# An antibody Fv against a putative DNA repair protein from Escherichia coli

The surface this antibody covers on its target, a putative DNA repair protein from Escherichia coli, combines a helix bearing charged and hydrophobic side chains with the neighboring C-terminal tail. Every structure and binding effect described here is computed, not measured.

Target sequence: MNRTEVHPREVIKRALYHNAAAVVLAHNHPSGEVTPSKADRLITERLVQALGLVDIRVPDHLIVGGSQVFSFAEHGLL

Starting Fv: VH: QVQLVQSGAEVKKPGASVKVSCKAFGYTFTDYTIHWVRQAPGQGLEWVGWINPLNGATNYAQKFQGRVTMTRDTSISTAYMELSRLRSDDTAVYYCARDVAGPIRPTIWGQGTMVTVSS VL: DIQMTQSPSSVSASVGDRVTIACRASESIDDWLNWYQQRPGKAPQLLIYAADLLESGVPSRFSGSGSGTDFTLTINSLQPEDFATYYCQQTFSSPDTFGGGTKLEIK

Predicted complex (target, then binder):
């Protein structure tokens, strides 16, 4: 993972600031490997739970690596 | 409280079809993937497939491809699994289970639906 | 398909014993492994997810370990209510295959 840990509080703050009814999560893997890490799966669960408390849906989470994309929804992870 | 309630037991002849329902209560139905798992009498667990109730996308084990159809009706928070061209070895308890987003983590299971296929 | 092999197929143990159950994947599944307990006549219940994470409400005497192809479920200080069949499941690649189960019998 090329970035620091995702903080649910910051995602929630940004979604509420923009009055979003739904958010699609995305991040990149600079290695080009798009298979979610254990940490990616756990933060996704935390974000879905947190956003759900404020009635914001998460229809997908996308991991981008080069020309490849992994969709959590397409793999049954959402 | 969060729960999944399945339709009642079915007795079918070989060659028929069965459609099992799974009604969700106590949560937003479209937020969580539904898995279907079966268990033949005295045997282990076998994954059949999943449906994403938000968009209707499905994924089936190759063994069932062409015979299983998973659908949902979001207006009544209900998922369905239909299995066609039934054989005696399709006799099993069929479970639906709700996954938790992120790690596959099915913590809520329906009570199971016994499907018996006999001549 | 990824095959999941559980061993032993059954085990008999006494209350207070430490029991381990093994699960091996035919190819690497990283840590995409769940453990379930199923009591007779009941739906399965999730014990461990992501190889080593304990599900909420599951007693701390249950633990999971492993990654890649070799995984274990450990029950420390076996209790009478632990009589059940235990299944592993890989969730790395479709179809999400289960092991054949391990029946735990209390002496």
């Amino acid at each position: 993972m090329n970035r620091t840990e995702v903080h649910p509080r910051e995602v929630i703050k940004r979604a509420l600031y923009h009055n979003a009814a739904a958010v699609v999560l995305a991040h990149n893997h600079p290695s080009g490997e798009v298979t979610p890490s254990k940490a990616d799966r756990l933060i996704t669960e935390r974000l879905v739970q947190a956003l759900g408390l404020v009635d914001i849906r998460v229809p997908d989470h996308l991991i981008v690596g080069g020309s490849q994309v992994f969709s959590f929804a397409e793999h049954g992870l959402l | 409280q969060v729960q999944l309630v399945q339709s009642g037991a079915e007795v079918k002849k070989p060659g028929a079809s069965v459609k099992v329902s799974c009604k969700a209560f106590g949560y937003t139905f479209t937020d969580y993937t539904i898995h279907w798992v079966r268990q033949a009498p005295g045997q282990g667990l076998e994954w059949v497939g999943w449906i994403n109730p938000l968009n209707g996308a499905t994924n089936y084990a190759q063994k069932f491809q062409g015979r299983v159809t998973m659908t949902r009706d979001t207006s009544i928070s209900t998922a369905y699994m239909e299995l066609s061209r039934l054989r005696s070895d399709d006799t099993a308890v069929y479970y639906c289970a709700r996954d938790v987003a992120g790690p596959i983590r099915p913590t809520i299971w329906g009570q199971g639906t016994m499907v018996t296929v006999s001549s | 398909d990824i095959q999941m092999t559980q061993s032993p197929s059954s085990v008999s143990a006494s209350v207070g014993d430490r029991v381990t159950i093994a699960c091996r994947a035919s190819e690497s599944i990283d840590d995409w492994l769940n453990w379930y307990q199923q009591r007779p006549g009941k739906a399965p219940q999730l014990l461990i997810y992501a190889a080593d994470l304990l599900e909420s409400g599951v007693p701390s005497r249950f633990s999971g370990s492993g990654s890649g192809t070799d995984f274990t479920l450990t029950i420390n200080s076996l209790q009478p209510e632990d009589f059940a069949t235990y299944y592993c499941q890989q969730t790395f690649s479709s179809p999400d295959t289960f092991g054949g189960g391990t029946k735990l019998e209390i002496k």

HC and LC mark the binder's heavy and light chains, each numbered sequentially rather than by an antibody scheme. Each step mutates the parent sequence, meaning the best-ranked design so far.

## The tail and helix contacts

HC W50, in CDR-H2, lies against target E74, H75 and G76. What does HC W50A do?

Predicted binding is weaker, and the antibody cannot be placed reliably on the target. A methyl group probably cannot replace the broad surface that the indole offers the tail.

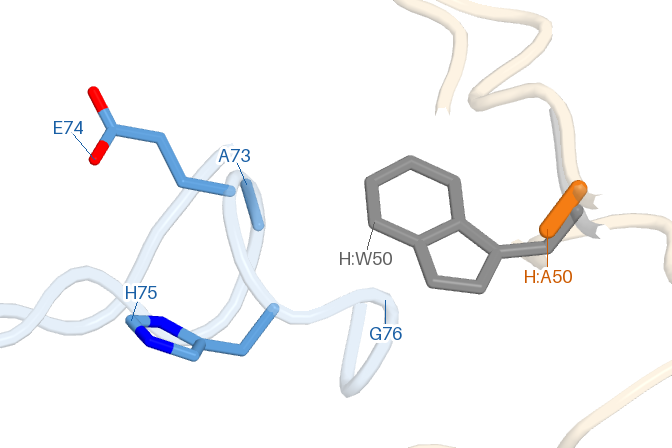
HC W50A near target E74, H75 and G76, with the old side chain gray, the new one orange and target residues blue. Dashes in these pictures mark polar contacts in a single prediction; a bond that most other predictions lack is treated as absent in the text.

HC N52 only grazes target A73 and L78, while HC G102 shares a backbone hydrogen bond with target L77. How do HC N52F and G102R fare together?

The pair ranks worse and yields no trustworthy model of the complex. Both mutations add bulk near the tail, so crowding is plausible, but neither can be blamed individually.

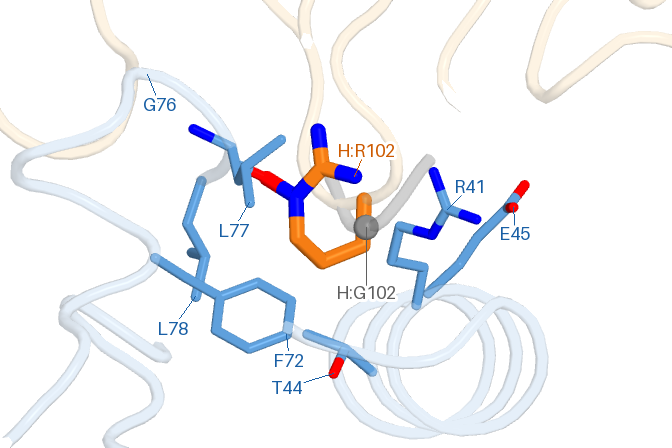
HC G102R with target R41, E45, F72 and L77.

LC D52, in CDR-L2, forms a salt bridge with target K38. What follows from LC D52P?

The mutation is computed to be unfavorable. Its contacts are uncertain, but proline has no charge to offer the lysine and may also distort the loop.

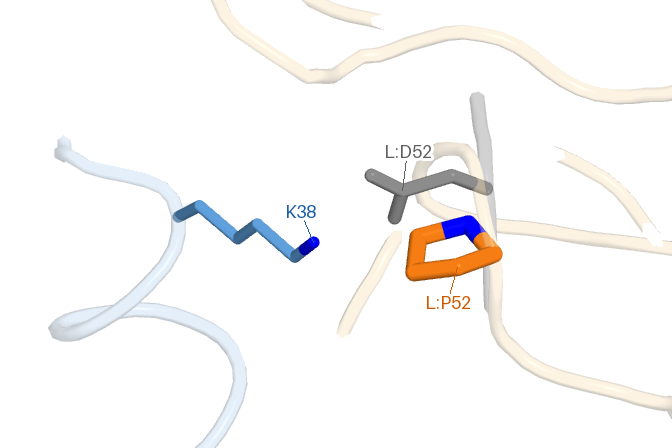
LC D52P beside target K38.

## CDR-H3, CDR-L2 and the helix face

HC P103, in CDR-H3, rests on target R41, L42 and E45. How does HC P103L compare?

Predicted binding is much stronger, and this variant becomes the parent sequence. Leucine meets the same residues, so new partners do not explain the gain. It may fit the helix face more closely, or free the loop from proline's constraint.

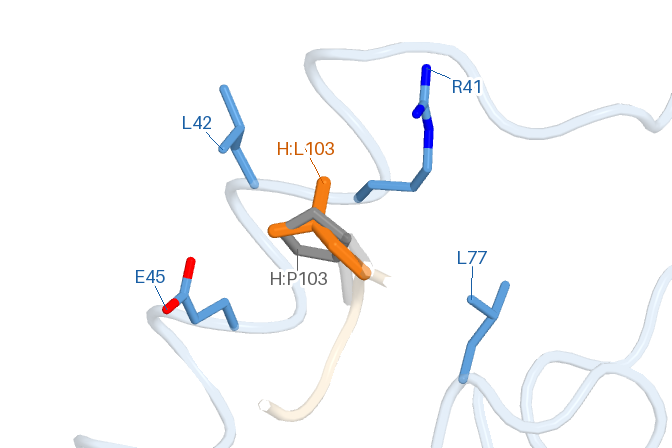
HC P103L with target R41, L42, E45 and L77.

LC L53 touches target L42 on the same helix. What is the effect of LC L53Y?

It is predicted to destabilize the complex greatly. No dependable arrangement emerges, though a likely explanation is that the long, rigid tyrosine does not fit where leucine did.

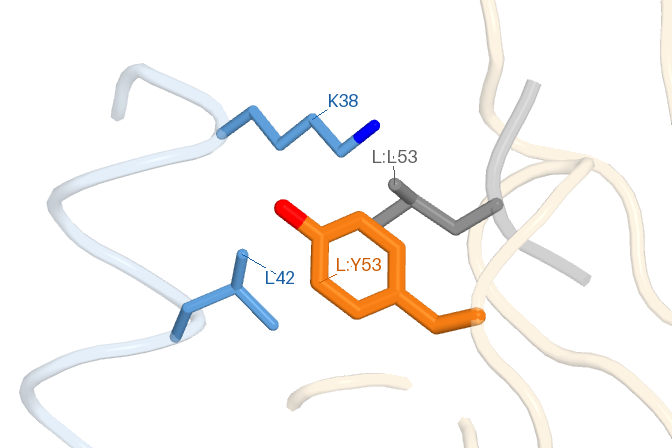
LC L53Y near target K38 and L42.

HC G102 bonds through its backbone to the backbone of target L77. What happens with HC G102P?

The variant ranks far worse. Proline contacts target T44, E45, F72 and L77, but the hydrogen bond disappears, and HC A101 loses contact with target V48. Proline lacks an amide hydrogen and restricts the backbone, which probably costs more than the added packing returns.

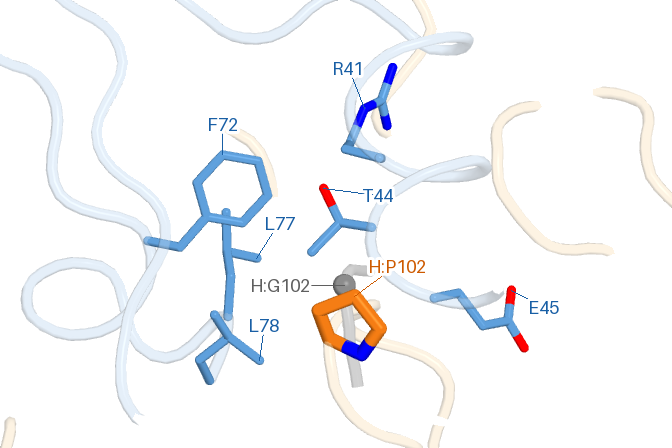
HC G102P among target T44, E45, F72 and L77.

HC A101 sits against target V48, and HC L103 against target R41, L42 and E45. What comes of combining HC A101H and L103F?

Predicted binding is improved, and both mutations enter the parent sequence. Histidine reaches target L78 as well as V48, while phenylalanine keeps leucine's partners. The rings may cover more nonpolar surface, although this step cannot separate their contributions.

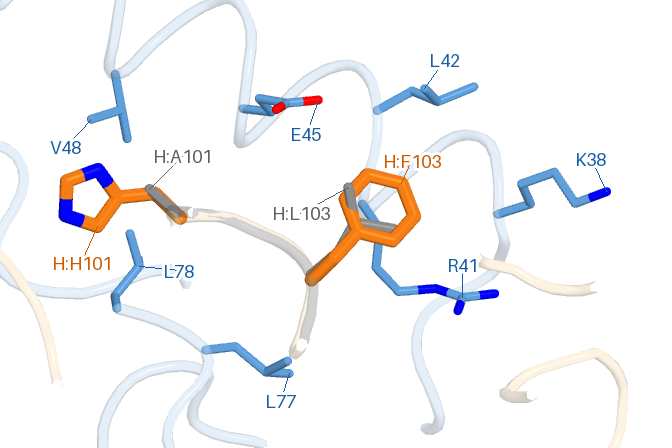
HC A101H and L103F with target R41, L42, E45, V48 and L78.

HC F103 now spans target R41, L42 and E45. How does HC F103I rank?

It ranks worse. Isoleucine retains only the contact with target R41. Shorter and branched close to the backbone, it seems poorly shaped to lie across the helix, which suggests that hydrophobicity alone is insufficient.

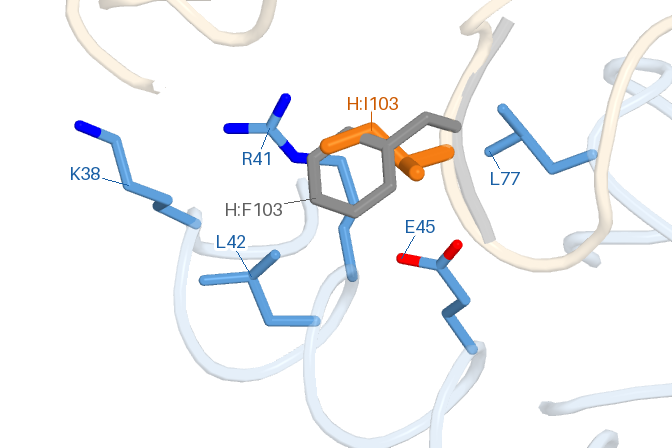
HC F103I facing target R41, L42 and E45.

## The loops around CDR-H3

LC D30, in CDR-L1, has no consistent contact with the target. Does the charge reversal LC D30R matter?

Predicted binding is essentially unchanged, so the parent sequence stays. Arginine forms a salt bridge with target E33 and touches T35. At the interface edge, the cost of desolvating and ordering a flexible side chain may cancel the benefit.

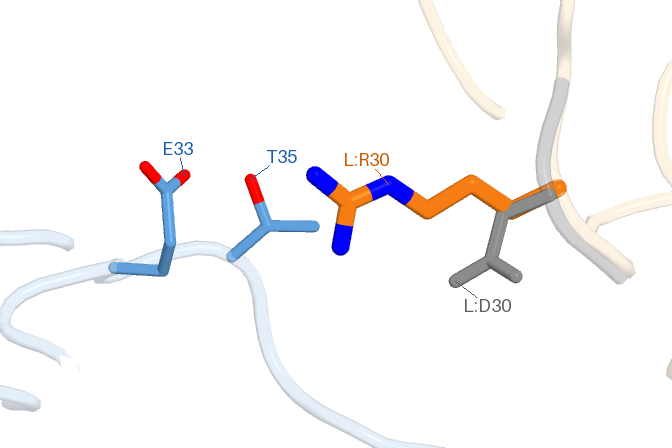
LC D30R near target E33 and T35.

HC F103 covers target R41, L42 and E45, and the backbone of LC A50 hydrogen-bonds to target K38. What do HC F103L and LC A50G do together?

The combination is computed to be unfavorable. Leucine touches target R41 and L42 but here misses E45, while glycine preserves the hydrogen bond. Reduced helix coverage, a looser CDR-L2, or both could be responsible.

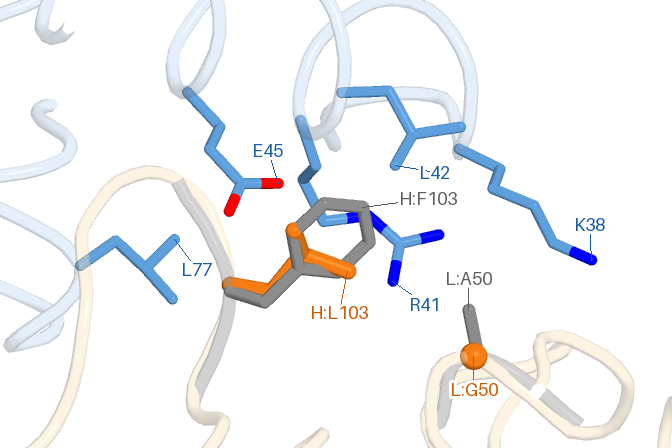
HC F103L and LC A50G with target K38, R41, L42 and E45.

In the parent sequence, HC T33 of CDR-H1 makes only glancing contact with target G76 and L78. What does HC T33N change?

The mutation is predicted to stabilize the complex and is carried forward. Asparagine hydrogen-bonds to the backbone of target G76 and L78. Its amide extends farther than threonine's hydroxyl and can both donate and accept, which probably suits the tail's exposed main chain.

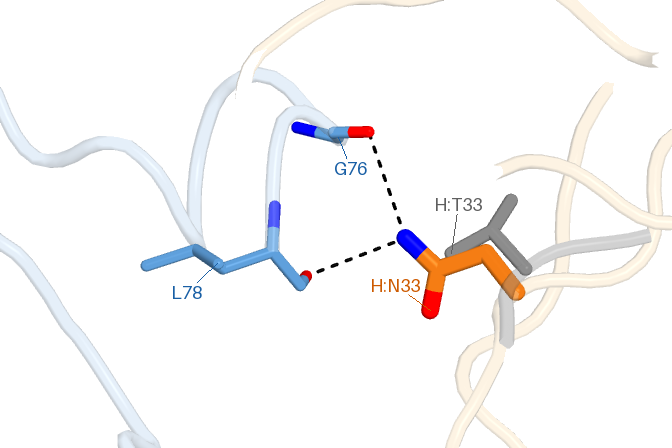
HC T33N beside target G76 and L78.

LC D30 still lacks a steady partner. How does LC D30R behave with HC N33 in place?

Again the variant ranks about level with the parent sequence and is not kept. The salt bridge to target E33 and the contact with T35 reappear, showing that added contacts need not strengthen predicted binding.

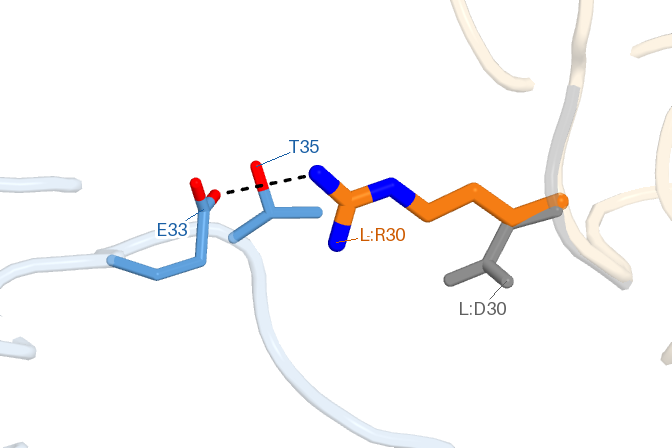
LC D30R with target E33 and T35.

LC D31 lies against target K38 and forms salt bridges with both K38 and R41. What results from LC D31E, which keeps the charge?

Predicted binding is reduced. Glutamate still touches target K38, but the salt bridges are gone. Neighboring LC W32 also trades its contacts with target T35, P36 and L77 for S37 and K38. The extra methylene apparently misplaces the carboxylate and shifts how the loop sits.

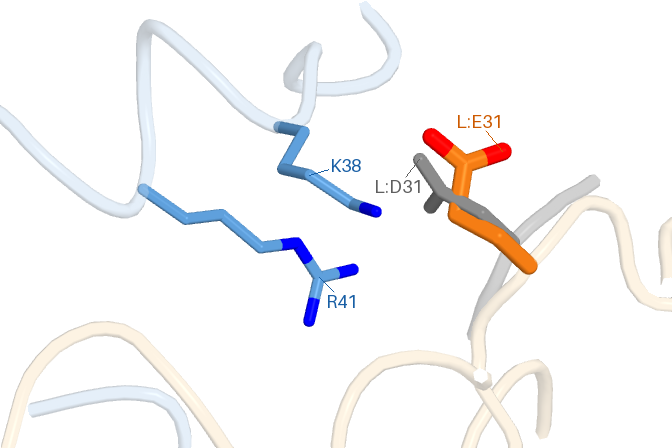
LC D31E next to target K38 and R41.

## The groove between helix and tail

HC H101 contacts target V48 and L78, while LC D31 pairs with target K38 and R41. What happens when HC H101Y accompanies LC D31Y?

Predicted binding is far weaker, and the complex cannot be modelled with confidence. Tyrosine at LC 31 removes the charge behind the salt bridges, and at HC 101 it may be too large. Either or both could account for the loss.

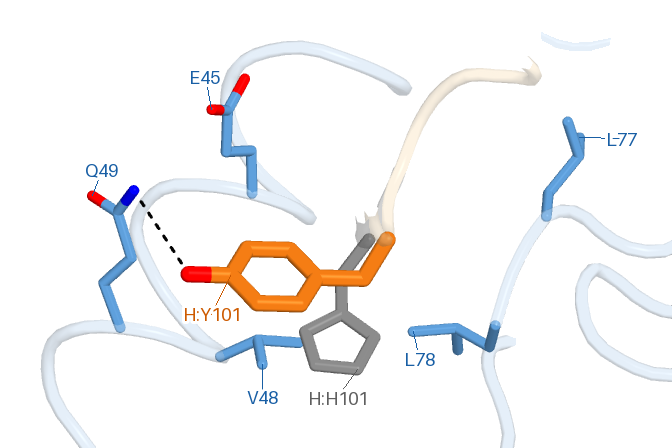
HC H101Y among target E45, V48, Q49 and L78.

What does HC H101G do alone, removing the ring that meets target V48 and L78?

This step ranks worse. Glycine merely brushes target T44, E45, V48, L77 and L78. Lost side-chain packing is the likely cause, perhaps compounded by a more flexible loop.

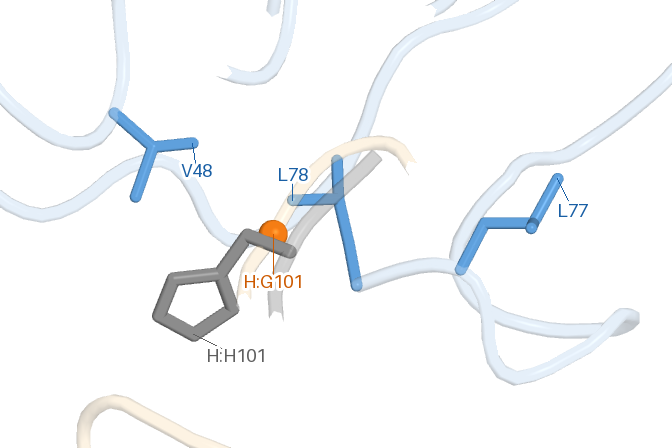
HC H101G near target V48, L77 and L78.

HC H101 rests on target V48 and L78, and HC F103 on target R41, L42 and E45. How do HC H101A and F103D fare together?

Predicted binding is about the same, and the parent sequence is retained. Alanine keeps the target V48 contact. Aspartate lies against target R41, forms a salt bridge with it, and gains a backbone hydrogen bond with L77. Elsewhere, LC A50 gains packing against target K38 and LC L53 against target L42, while LC D31 loses its salt bridge to target K38. The new interactions may offset the missing rings, though neither mutation is isolated here.

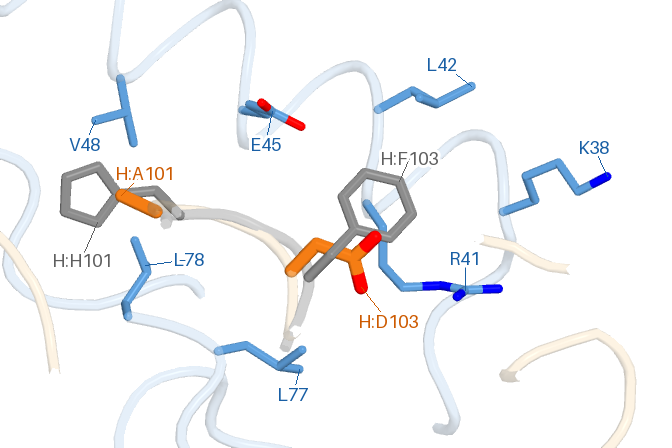
HC H101A and F103D with target R41, L42, E45, V48, L77 and L78.

## The whole interface

The best design comes from the HC T33N step. It differs from the start by HC T33N, A101H and P103F, ranks far better, and has a confidently predicted interface.

Its sequence: VH: QVQLVQSGAEVKKPGASVKVSCKAFGYTFTDYNIHWVRQAPGQGLEWVGWINPLNGATNYAQKFQGRVTMTRDTSISTAYMELSRLRSDDTAVYYCARDVHGFIRPTIWGQGTMVTVSS VL: DIQMTQSPSSVSASVGDRVTIACRASESIDDWLNWYQQRPGKAPQLLIYAADLLESGVPSRFSGSGSGTDFTLTINSLQPEDFATYYCQQTFSSPDTFGGGTKLEIK

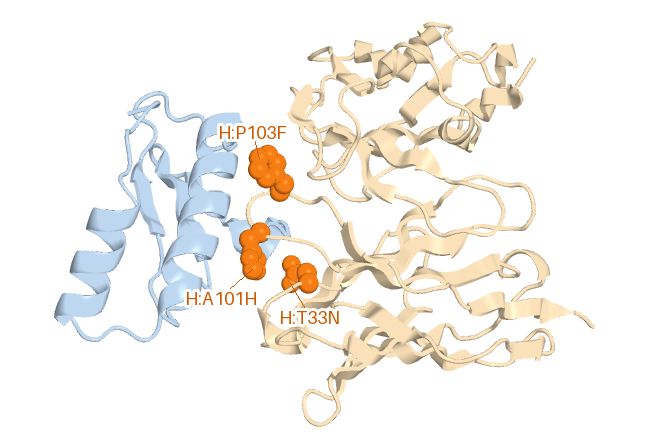
The final complex, with the target pale blue, the binder pale orange and side chains that differ from the start as orange spheres.

Along the target's tail, the predictions favor hydrogen bonds to the main chain, from asparagine at HC 33 and glycine at HC 102, with HC W50 and I104 packed alongside. At HC 101 they favor a side chain that reaches target V48, as histidine does while also touching L78.

On the helix, they favor phenylalanine at HC 103, lying across target R41, L42 and E45, although aspartate there ranks similarly when paired with alanine at HC 101. Aspartates at LC 31 and 52 complement the basic patch of target K38 and R41, HC R105 pairs with target E45, and LC W32 and L53 add packing.

The predictions argue against proline at HC 102 or LC 52, stripping the side chain from HC 50 or 101, proline or isoleucine at HC 103, tyrosine at LC 53, and a longer acid at LC 31. An extra salt bridge from LC 30 at the rim brings no clear computed benefit.